# A nanobody against a DUF2093 domain-containing protein: one question at a time

Q: What does the binder meet on this target?

A: A tryptophan on a helix, its broad ring open to the binder. It belongs to a DUF2093 domain-containing protein from Ferrovibrio sp. The binder is a nanobody, numbered here straight along its chain. All structures are computed models, and every change in binding is a prediction, not a measurement.

Target sequence: MDPHFSGRDNEARLHFRDGSYDIVVPGNYVICAVTGMRIPLDRLRYWDVPSQRAFVSAAVAVQALWGKSADSKASE

Starting nanobody: DVQLQASGGGSVQAGGSLRLSCVASQNISTFAFMGWYRQVPGSQRERVALIADDLILYAGSVEGRFTISRDNAKNSIYLQMNNLKPEDSAVYYCRAHKGRDYWGQGTQVTVSS

In silico complex, binder last:
């Protein structure tokens, strides 16, 4: 039994996948990687798999990812 | 897995208009965002426009001339490009984010002066 584990007030630990996630440690919320806000699991819609980051809103996800560099198609 | 297909590029004279389309293989209402980037050979892709449920953004260089829109029924986004300038010439790429980035094939836009 893990004493830091609580199903009511604990931060959940998730493993994000394309379009879904696995629950590694049960909990009520995750933390937005940009704002630090708590995101209830039933309202969690946005995340980035490569960085394993959750975002509280589409706007926040955009702020985190909009400037991300992309591979060049013309030269590579 | 998400597949994106961009189309609608072509050649126009400065001041002209083009409309780009990007069709996704999945329901785009589940995506965090979609958007358009452009690239001149030898340079990094640069941001053009992005659309999410509660946000639309434009690069400063295209704001007021380009309009991004979304049609969930057709699983598509569009880029209406008005008052085109030679510096808008590039390959335009569609981007979608659903957990990770997906990119379409480019469509060439060429604006002659």
């Amino acid at each position: 039994m893990d004493p830091h584990f609580s199903g009511r007030d604990n931060e959940a630990r998730l493993h994000f996948r394309d379009g879904s996630y696995d629950i590694v440690v049960p909990g009520n919320y995750v933390i937005c990687a940009v704002t630090g806000m708590r995101i209830p699991l039933d309202r969690l819609r946005y995340w980035d798999v490569p960085s394993q980051r959750a975002f509280v809103s589409a706007a926040v996800a955009v702020q985190a990812l909009w400037g991300k560099s992309a591979d060049s198609k013309a030269s590579e | 897995d998400v597949q994106l297909q961009a189309s609608g590029g072509g050649s126009v004279q400065a001041g002209g208009s083009l409309r780009l389309s990007c069709v996704a293989s999945q329901n785009i209402s589940t995506f965090a965002f979609m958007g358009w980037y452009r690239q001149v050979p030898g340079s990094q892709r640069e941001r053009v426009a992005l659309i999410a449920d509660d946000l639309i953004l434009y690069a400063g260089s295209v704001e007021g001339r380009f309009t991004i829109s979304r049609d969930n029924a057709k699983n598509s986004i569009y880029l209406q490009m008005n008052n085109l300038k030679p510096e808008d010439s590039a390959v335009y790429y569609c981007r979608a984010h659903k957990g990770r980035d997906y990119w379409g094939q480019g469509t060439q836009v060429t604006v002659s002066s």

Q: How does the starting nanobody sit on that surface?

A: The tryptophan is the target's W66. The binder's Y37, R47, L50 and L57 lie against it, while F33, L50 and L55 cover the neighbouring V62 or L65. On the loops, the binder's A32 touches the target's Y46, H97 reaches W47 and D48, and R100 forms a salt bridge with D18. G99 pairs backbone to backbone with V49. This is the first working design.

## 1. F33->Y + Y102->F

Q: F33, in CDR1, rests on the target's V62 and L65. Y102, in CDR3, only grazes D18. What happens when the first gains a hydroxyl and the second loses one?

A: Predicted affinity falls, and the working design stays as it was. The model does not settle on a trustworthy placement, so the new contacts cannot be read. A polar hydroxyl beside greasy V62 and L65 may be part of the cost, but the two changes came together.

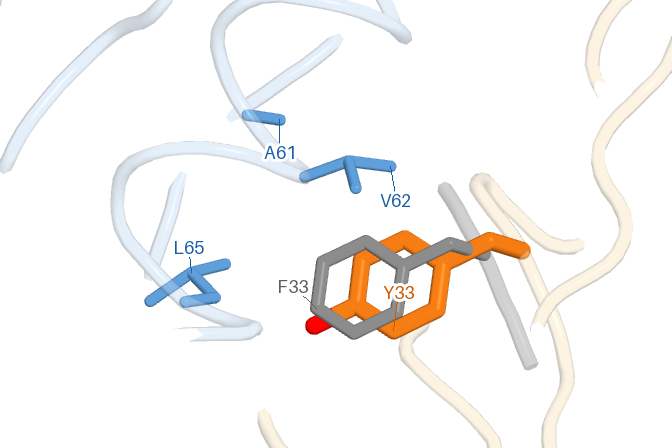
F33->Y near the target's A61, V62 and L65, with the old side chain in gray, the new one in orange and the target's residues in blue. Throughout, dashed lines are the polar contacts of just the one model drawn; some don't hold up in repeat predictions, and the text doesn't count them.

## 2. H97->Y

Q: H97, in CDR3, hydrogen-bonds to D48 and to the backbone of W47, and also lies against D48 and L65. How does a tyrosine do in its place?

A: This candidate is expected to be a weaker binder, so H97 stays in the working design. Again the modelled placement is too uncertain to interpret. Tyrosine is larger than histidine and may not fit the same space, though no contacts are available to test that.

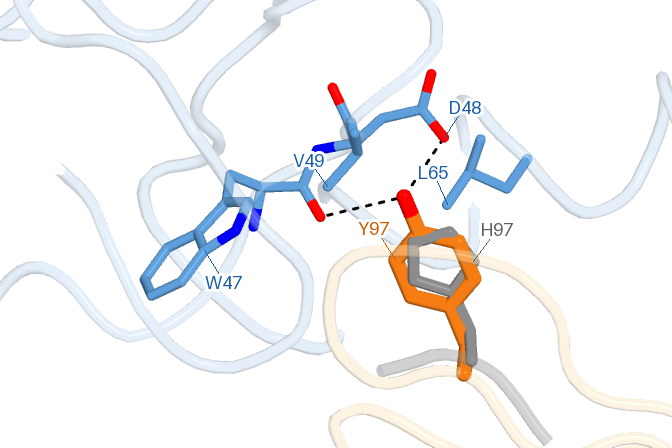
H97->Y with the target's W47, D48, V49 and L65.

## 3. H97->Y + G99->Y

Q: The change at 97 returns, now joined by one at G99, a CDR3 residue whose backbone pairs with V49 and which has no side chain to offer. What do two tyrosines do?

A: The modelled interaction gets much stronger, and this candidate becomes the working design. Y97 keeps its hydrogen bond to D48 and its contact with L65, but not the bond to W47's backbone. Y99 keeps the pairing with V49 and now covers D18, G19 and W47. A32 loses Y46. Since H97->Y alone did worse, the gain depends on Y99, probably because its ring fills surface that glycine left bare.

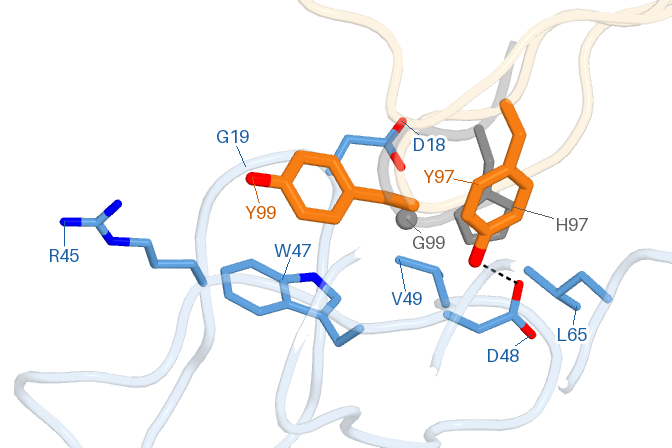
G99->Y and H97->Y with the target's D18, G19, R45, W47, D48, V49 and L65.

## 4. Y58->F + Y99->E

Q: Y58, in CDR2, brushes W66. Y99 lies over D18, G19 and W47 while its backbone pairs with V49. What follows when Y58 becomes phenylalanine and Y99 becomes glutamate?

A: Predicted affinity falls sharply, and the working design is kept. The model offers no reliable placement for either new residue. A likely contributor is charge: glutamate is negative, and the residue it replaces sat beside the target's negative D18. The change at 58 may also matter.

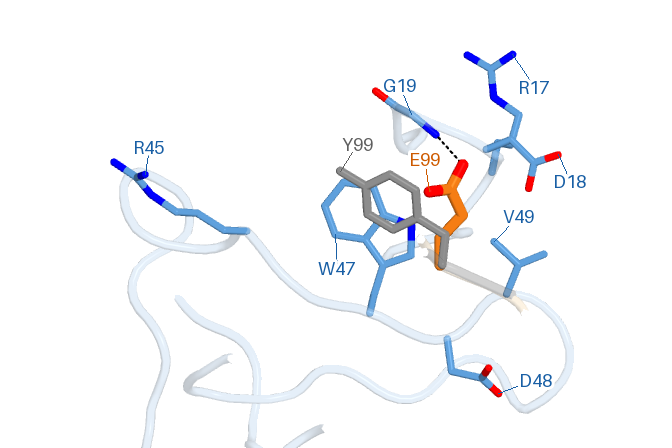
Y99->E with the target's R17, D18, G19, R45, W47, D48 and V49.

## 5. Y97->F + Y99->H

Q: Y97 hydrogen-bonds to D48 and touches L65; Y99 covers D18, G19 and W47. What if the first loses its hydroxyl and the second becomes histidine?

A: This candidate is expected to be a stronger binder, and it becomes the working design. F97 gives up the hydrogen bond but now rests on W47 as well as D48 and L65. H99's side chain bonds to the backbones of G19 and R45, and its own backbone still pairs with V49. A32 regains Y46, R47 bonds to W66's backbone, and R100 leaves P50. An apolar ring may suit position 97 better, but this pair cannot show which change matters.

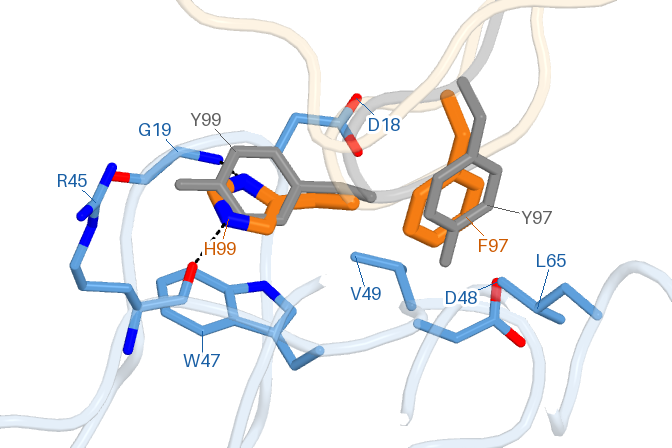
Y99->H and Y97->F with the target's D18, G19, R45, W47, D48, V49 and L65.

## 6. H99->Y

Q: H99 now bonds through its side chain to the backbones of G19 and R45 and lies against G19 and W47. What if tyrosine returns here while F97 stays?

A: Predicted affinity hardly moves, and the working design keeps H99. Y99 trades those side-chain bonds for contact with D18, still covers G19 and W47, and keeps the V49 pairing; R100 touches P50 again. Either ring seems to serve. It follows that most of the previous predicted gain came from F97.

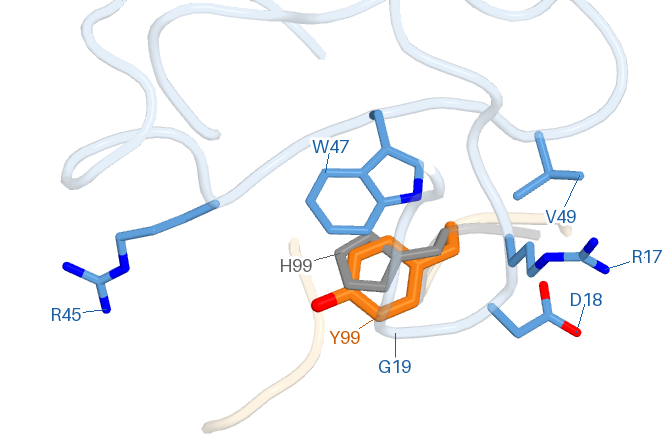
H99->Y with the target's R17, D18, G19, R45, W47 and V49.

## 7. A32->G + A59->V

Q: A32, in CDR1, rests on Y46, and A59, in CDR2, grazes W66. What if the first loses its methyl group and the second grows?

A: The modelled interaction gets weaker, so both alanines remain. G32 makes only slight contact with Y46 and A58, and V59 has no lasting contact. The whole pose shifts: L55 and R100 gain contacts with A59 and P50, while R47 loses its bond to W66's backbone. The missing methyl probably weakens the hold on Y46, although A59->V may share the blame.

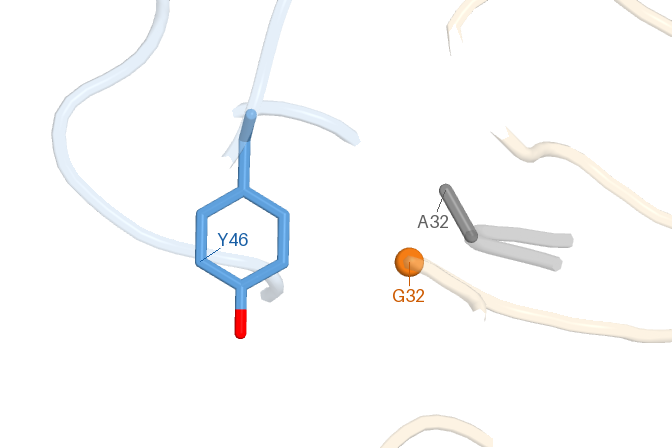
A32->G with the target's Y46.

## 8. F33->Y + F97->L

Q: F33 covers V62 and L65, and F97 covers W47, D48 and L65. How does the site take a tyrosine at 33 and a leucine at 97?

A: The candidate is expected to be a much weaker binder, and the working design does not change. With no dependable placement, the new contacts stay unknown. Leucine is apolar like phenylalanine but has no aromatic ring, which may matter beside W47. The two effects cannot be separated.

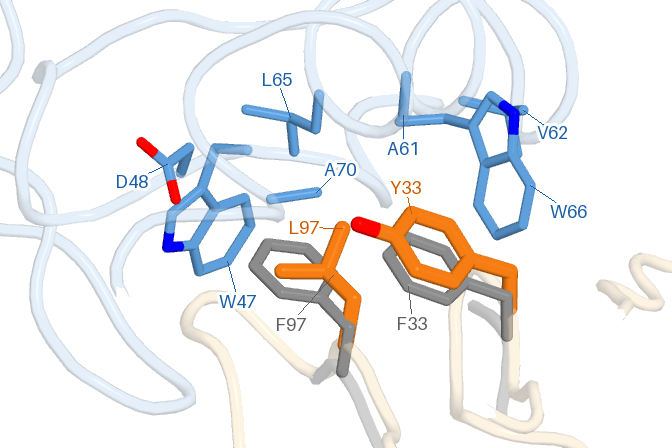
F33->Y and F97->L with the target's W47, D48, A61, V62, L65, W66 and A70.

## 9. H99->W + R100->H

Q: H99 bonds to the backbones of G19 and R45. Its neighbour R100 forms a salt bridge with D18 and touches V49. What do a larger ring at 99 and a histidine at 100 bring?

A: Predicted affinity drops a long way, and neither change is carried forward. W99 covers D18, G19 and W47 and keeps the V49 pairing, but loses the side-chain bonds. H100 hydrogen-bonds to D18 and touches V49 and P50. Y37 takes over from R47 in bonding to W66's backbone. Losing arginine's full positive charge opposite D18 is a plausible cause, but W99 is not cleared.

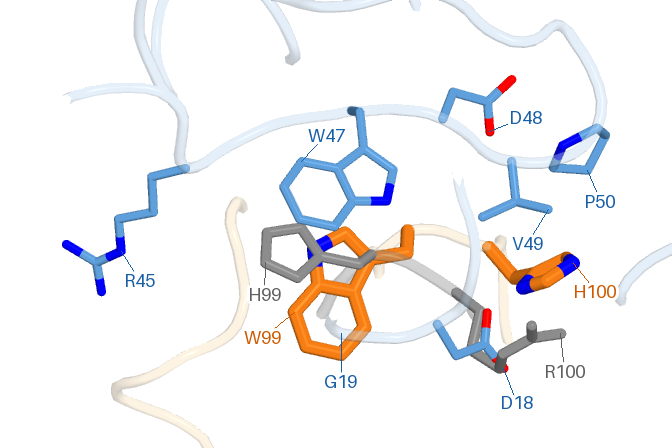
H99->W and R100->H with the target's D18, G19, R45, W47, D48, V49 and P50.

## 10. R95->V + R100->V

Q: Two CDR3 arginines become valine. R95's side chain bonds to the backbone of L65; R100 holds D18 by a salt bridge and touches V49. What remains?

A: The modelled interaction gets far weaker, and both arginines stay. V95 finds no stable partner, and V100 touches only V49. Y102 gains a hydrogen bond to D18 and Y37 reaches S69, which evidently does not compensate. Valine has neither charge nor a polar group in its side chain, so the lost polar contacts probably matter; their shares are unknown.

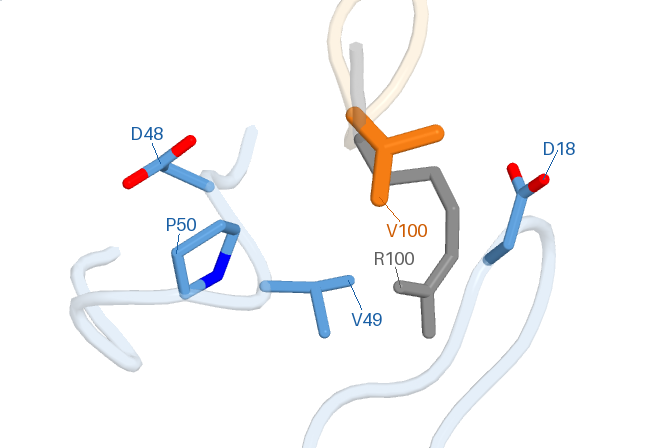
R100->V with the target's D18, D48, V49 and P50.

## 11. A32->L + F33->Y

Q: A32 touches Y46, and F33 covers V62 and L65. What if the alanine becomes a leucine while its neighbour becomes tyrosine?

A: This is expected to be a weaker binder, and the working design stands. L32 spreads over Y46, A58 and V62, but Y33 keeps only L65, and F97 loses W47. The hydroxyl of Y33 may sit poorly near apolar V62; whether L32 helps or harms is hidden by the pairing.

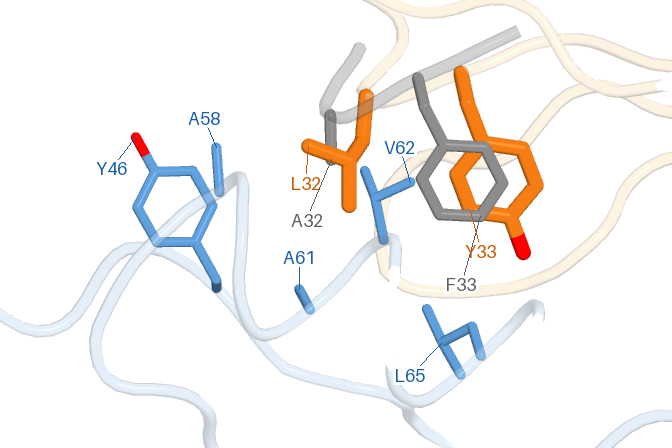
A32->L and F33->Y with the target's Y46, A58, A61, V62 and L65.

## 12. F33->Y + L57->W

Q: F33 again becomes tyrosine, this time with a change at L57, a CDR2 residue lying on W66. Does a tryptophan there alter the picture?

A: Predicted affinity falls, and the change is not kept. The pose shifts. Y33 touches V62, L65 and W66, W57 still lies on W66, and the backbone of S29 hydrogen-bonds to R45. These contacts look at least as full as before, so they do not explain the result.

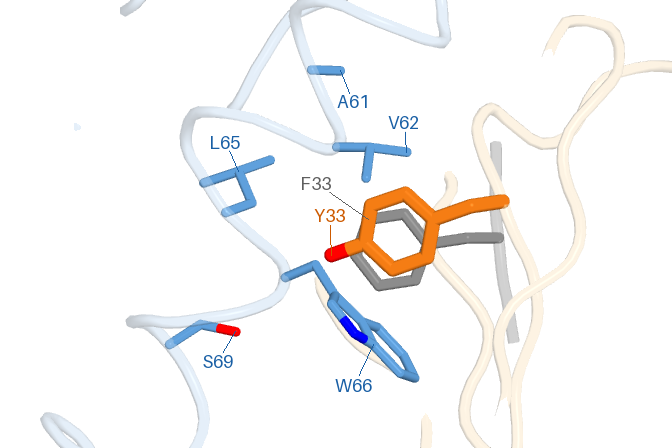
F33->Y with the target's A61, V62, L65, W66 and S69.

## 13. A52->W + R100->H

Q: A52, in CDR2, just reaches V62, and R100 pairs with D18. What comes of a bulky ring at 52 together with histidine at 100?

A: The candidate is predicted to bind much more weakly, so A52 and R100 remain. No firm placement emerges. Tryptophan is far bigger than alanine and may crowd the surface, while histidine carries less positive charge than arginine; either could be responsible.

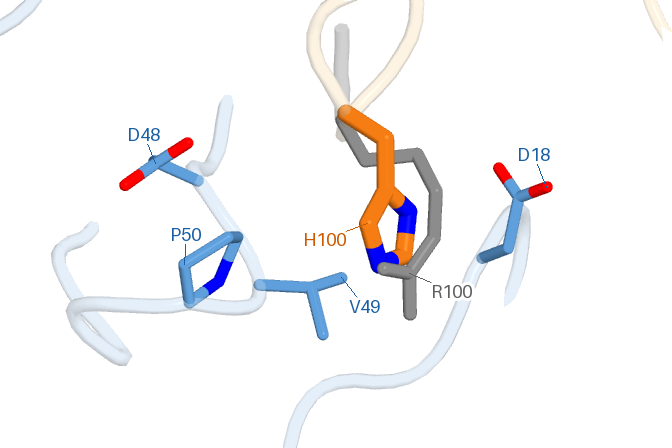
R100->H with the target's D18, D48, V49 and P50.

## 14. F97->Y

Q: F97 rests on W47, D48 and L65. What does adding a hydroxyl do, with H99 in place and nothing else altered?

A: The modelled interaction gets much weaker, and F97 stays. Yet Y97 hydrogen-bonds to D48 and to W47's backbone while still touching D48 and L65. L55 gains A59, and R100 loses V49. The added bonds would suggest the opposite result; perhaps placing a polar hydroxyl here costs more than they return.

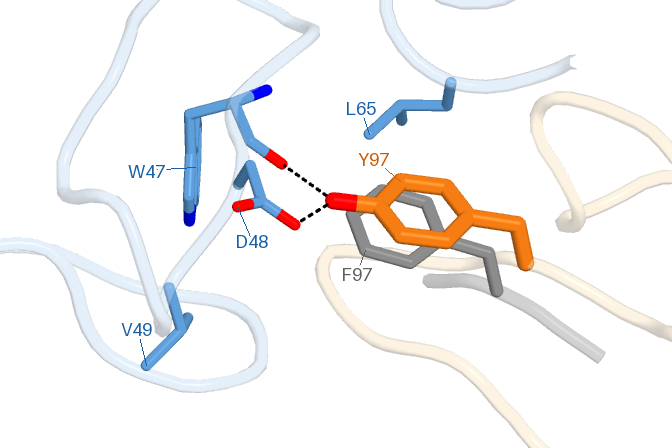
F97->Y with the target's W47, D48, V49 and L65.

## 15. L50->W + Y102->R

Q: L50, in CDR2, lies on V62 and W66, and Y102 grazes D18. What if they become tryptophan and arginine?

A: Predicted affinity falls, and the working design is unchanged. W50 covers V62, L65 and W66, but Y37 loses W66 and R47 its bond to W66's backbone. L55 gains A59, and R102 finds no stable contact. The bulk of W50 may displace its neighbours around W66, though R102 could contribute.

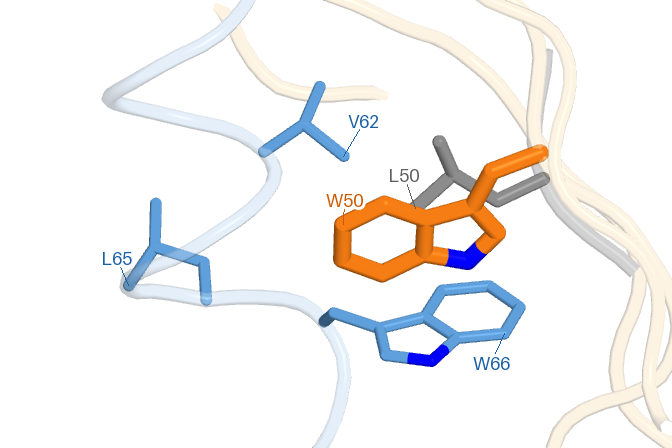
L50->W with the target's V62, L65 and W66.

## 16. L50->Y + Y102->L

Q: The same two positions change again, L50 to tyrosine and Y102 to leucine. Does a different pair suit V62, W66 and D18?

A: This candidate is expected to be a far weaker binder, and it is set aside. Y50 still touches V62 and W66, L55 gains A59, and L102 makes no lasting contact. The contacts barely account for so large a drop. A polar hydroxyl at an apolar spot may count against Y50, but the pairing leaves this open.

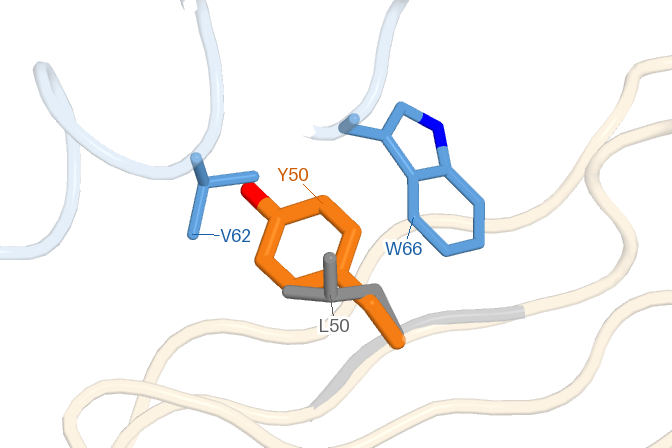
L50->Y with the target's V62 and W66, the old binder laid onto the new pose.

## 17. F97->R

Q: F97 sits beside the target's negative D48. What if a positive arginine takes its place?

A: Predicted affinity falls steeply, and F97 is retained. R97 does form a salt bridge with D48 and touches L65, but W47 is lost, and so is R100's salt bridge with D18. Nearby, K98 now touches D18, H99's backbone bonds to D18 while its contact with G19 goes, and Y37 replaces R47 at W66's backbone. The new charge pair probably cannot repay the lost aromatic contact and the disturbed neighbours.

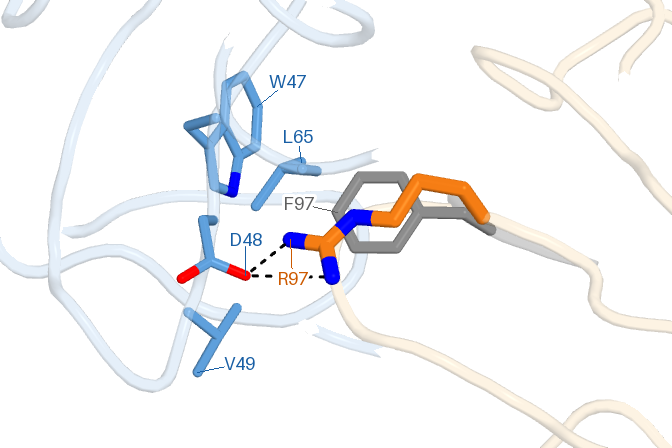
F97->R with the target's W47, D48, V49 and L65.

## 18. A32->V

Q: A32 rests on Y46. What does a modestly larger apolar side chain do here, with F33 left alone?

A: The candidate is expected to be a stronger binder, and it becomes the working design. V32 touches both Y46 and A58, while F97 loses W47. The extra apolar surface probably accounts for the gain, and here no second change clouds the reading.

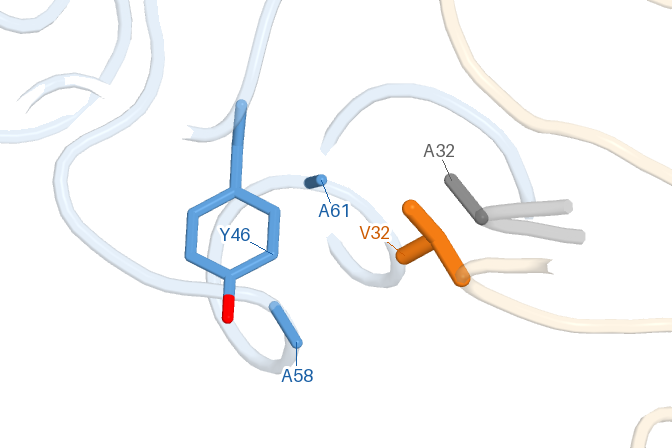
A32->V with the target's Y46, A58 and A61.

## The finished design

Q: Which design comes out best overall?

A: The last candidate, carrying A32->V, H97->F and G99->H relative to the start. Its predicted affinity is far higher than the starting nanobody's, and its modelled interface is confident.

Final nanobody: DVQLQASGGGSVQAGGSLRLSCVASQNISTFVFMGWYRQVPGSQRERVALIADDLILYAGSVEGRFTISRDNAKNSIYLQMNNLKPEDSAVYYCRAFKHRDYWGQGTQVTVSS

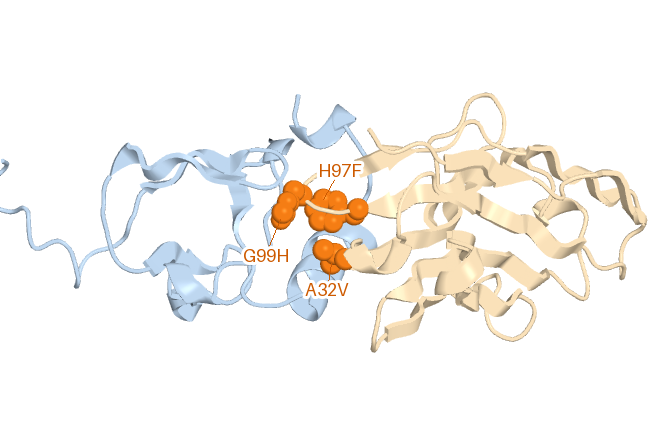
The whole final complex, with the target in pale blue, the binder in pale orange and the side chains that differ from the start as orange spheres.

## What this target wants from a binder

Q: Which positions carry the interface, and what should each hold?

A: The predictions favor an apolar aromatic at 97, over W47, D48 and L65. Phenylalanine beats tyrosine and arginine there in single changes, even though both of those make polar bonds to D48. Leucine also fared badly, but alongside F33->Y.

At 99, they favor an aromatic ring near G19 and W47, with histidine and tyrosine about equal. Glycine leaves that surface empty. Glutamate and tryptophan did poorly, each in company, so the case against them is less certain.

At 32, a small branched apolar residue suits Y46 and A58: valine improves on alanine. Glycine and leucine appeared only in weaker pairs. At 33, keep phenylalanine over V62 and L65; tyrosine was in a weaker candidate every time, though never alone.

Around W66, the best design keeps Y37, R47, L50 and L57. Larger rings at 50 or 57 brought no predicted gain, always with another change present. R100 is best left as arginine near D18, since histidine and valine both accompanied large predicted losses. R95, which bonds to L65's backbone, also merits caution.

Q: What should be avoided?

A: Negative charge near D18, hydroxyls added over the apolar helix, and trust in a new hydrogen bond or salt bridge for its own sake. At position 97, such bonds came with weaker predicted binding.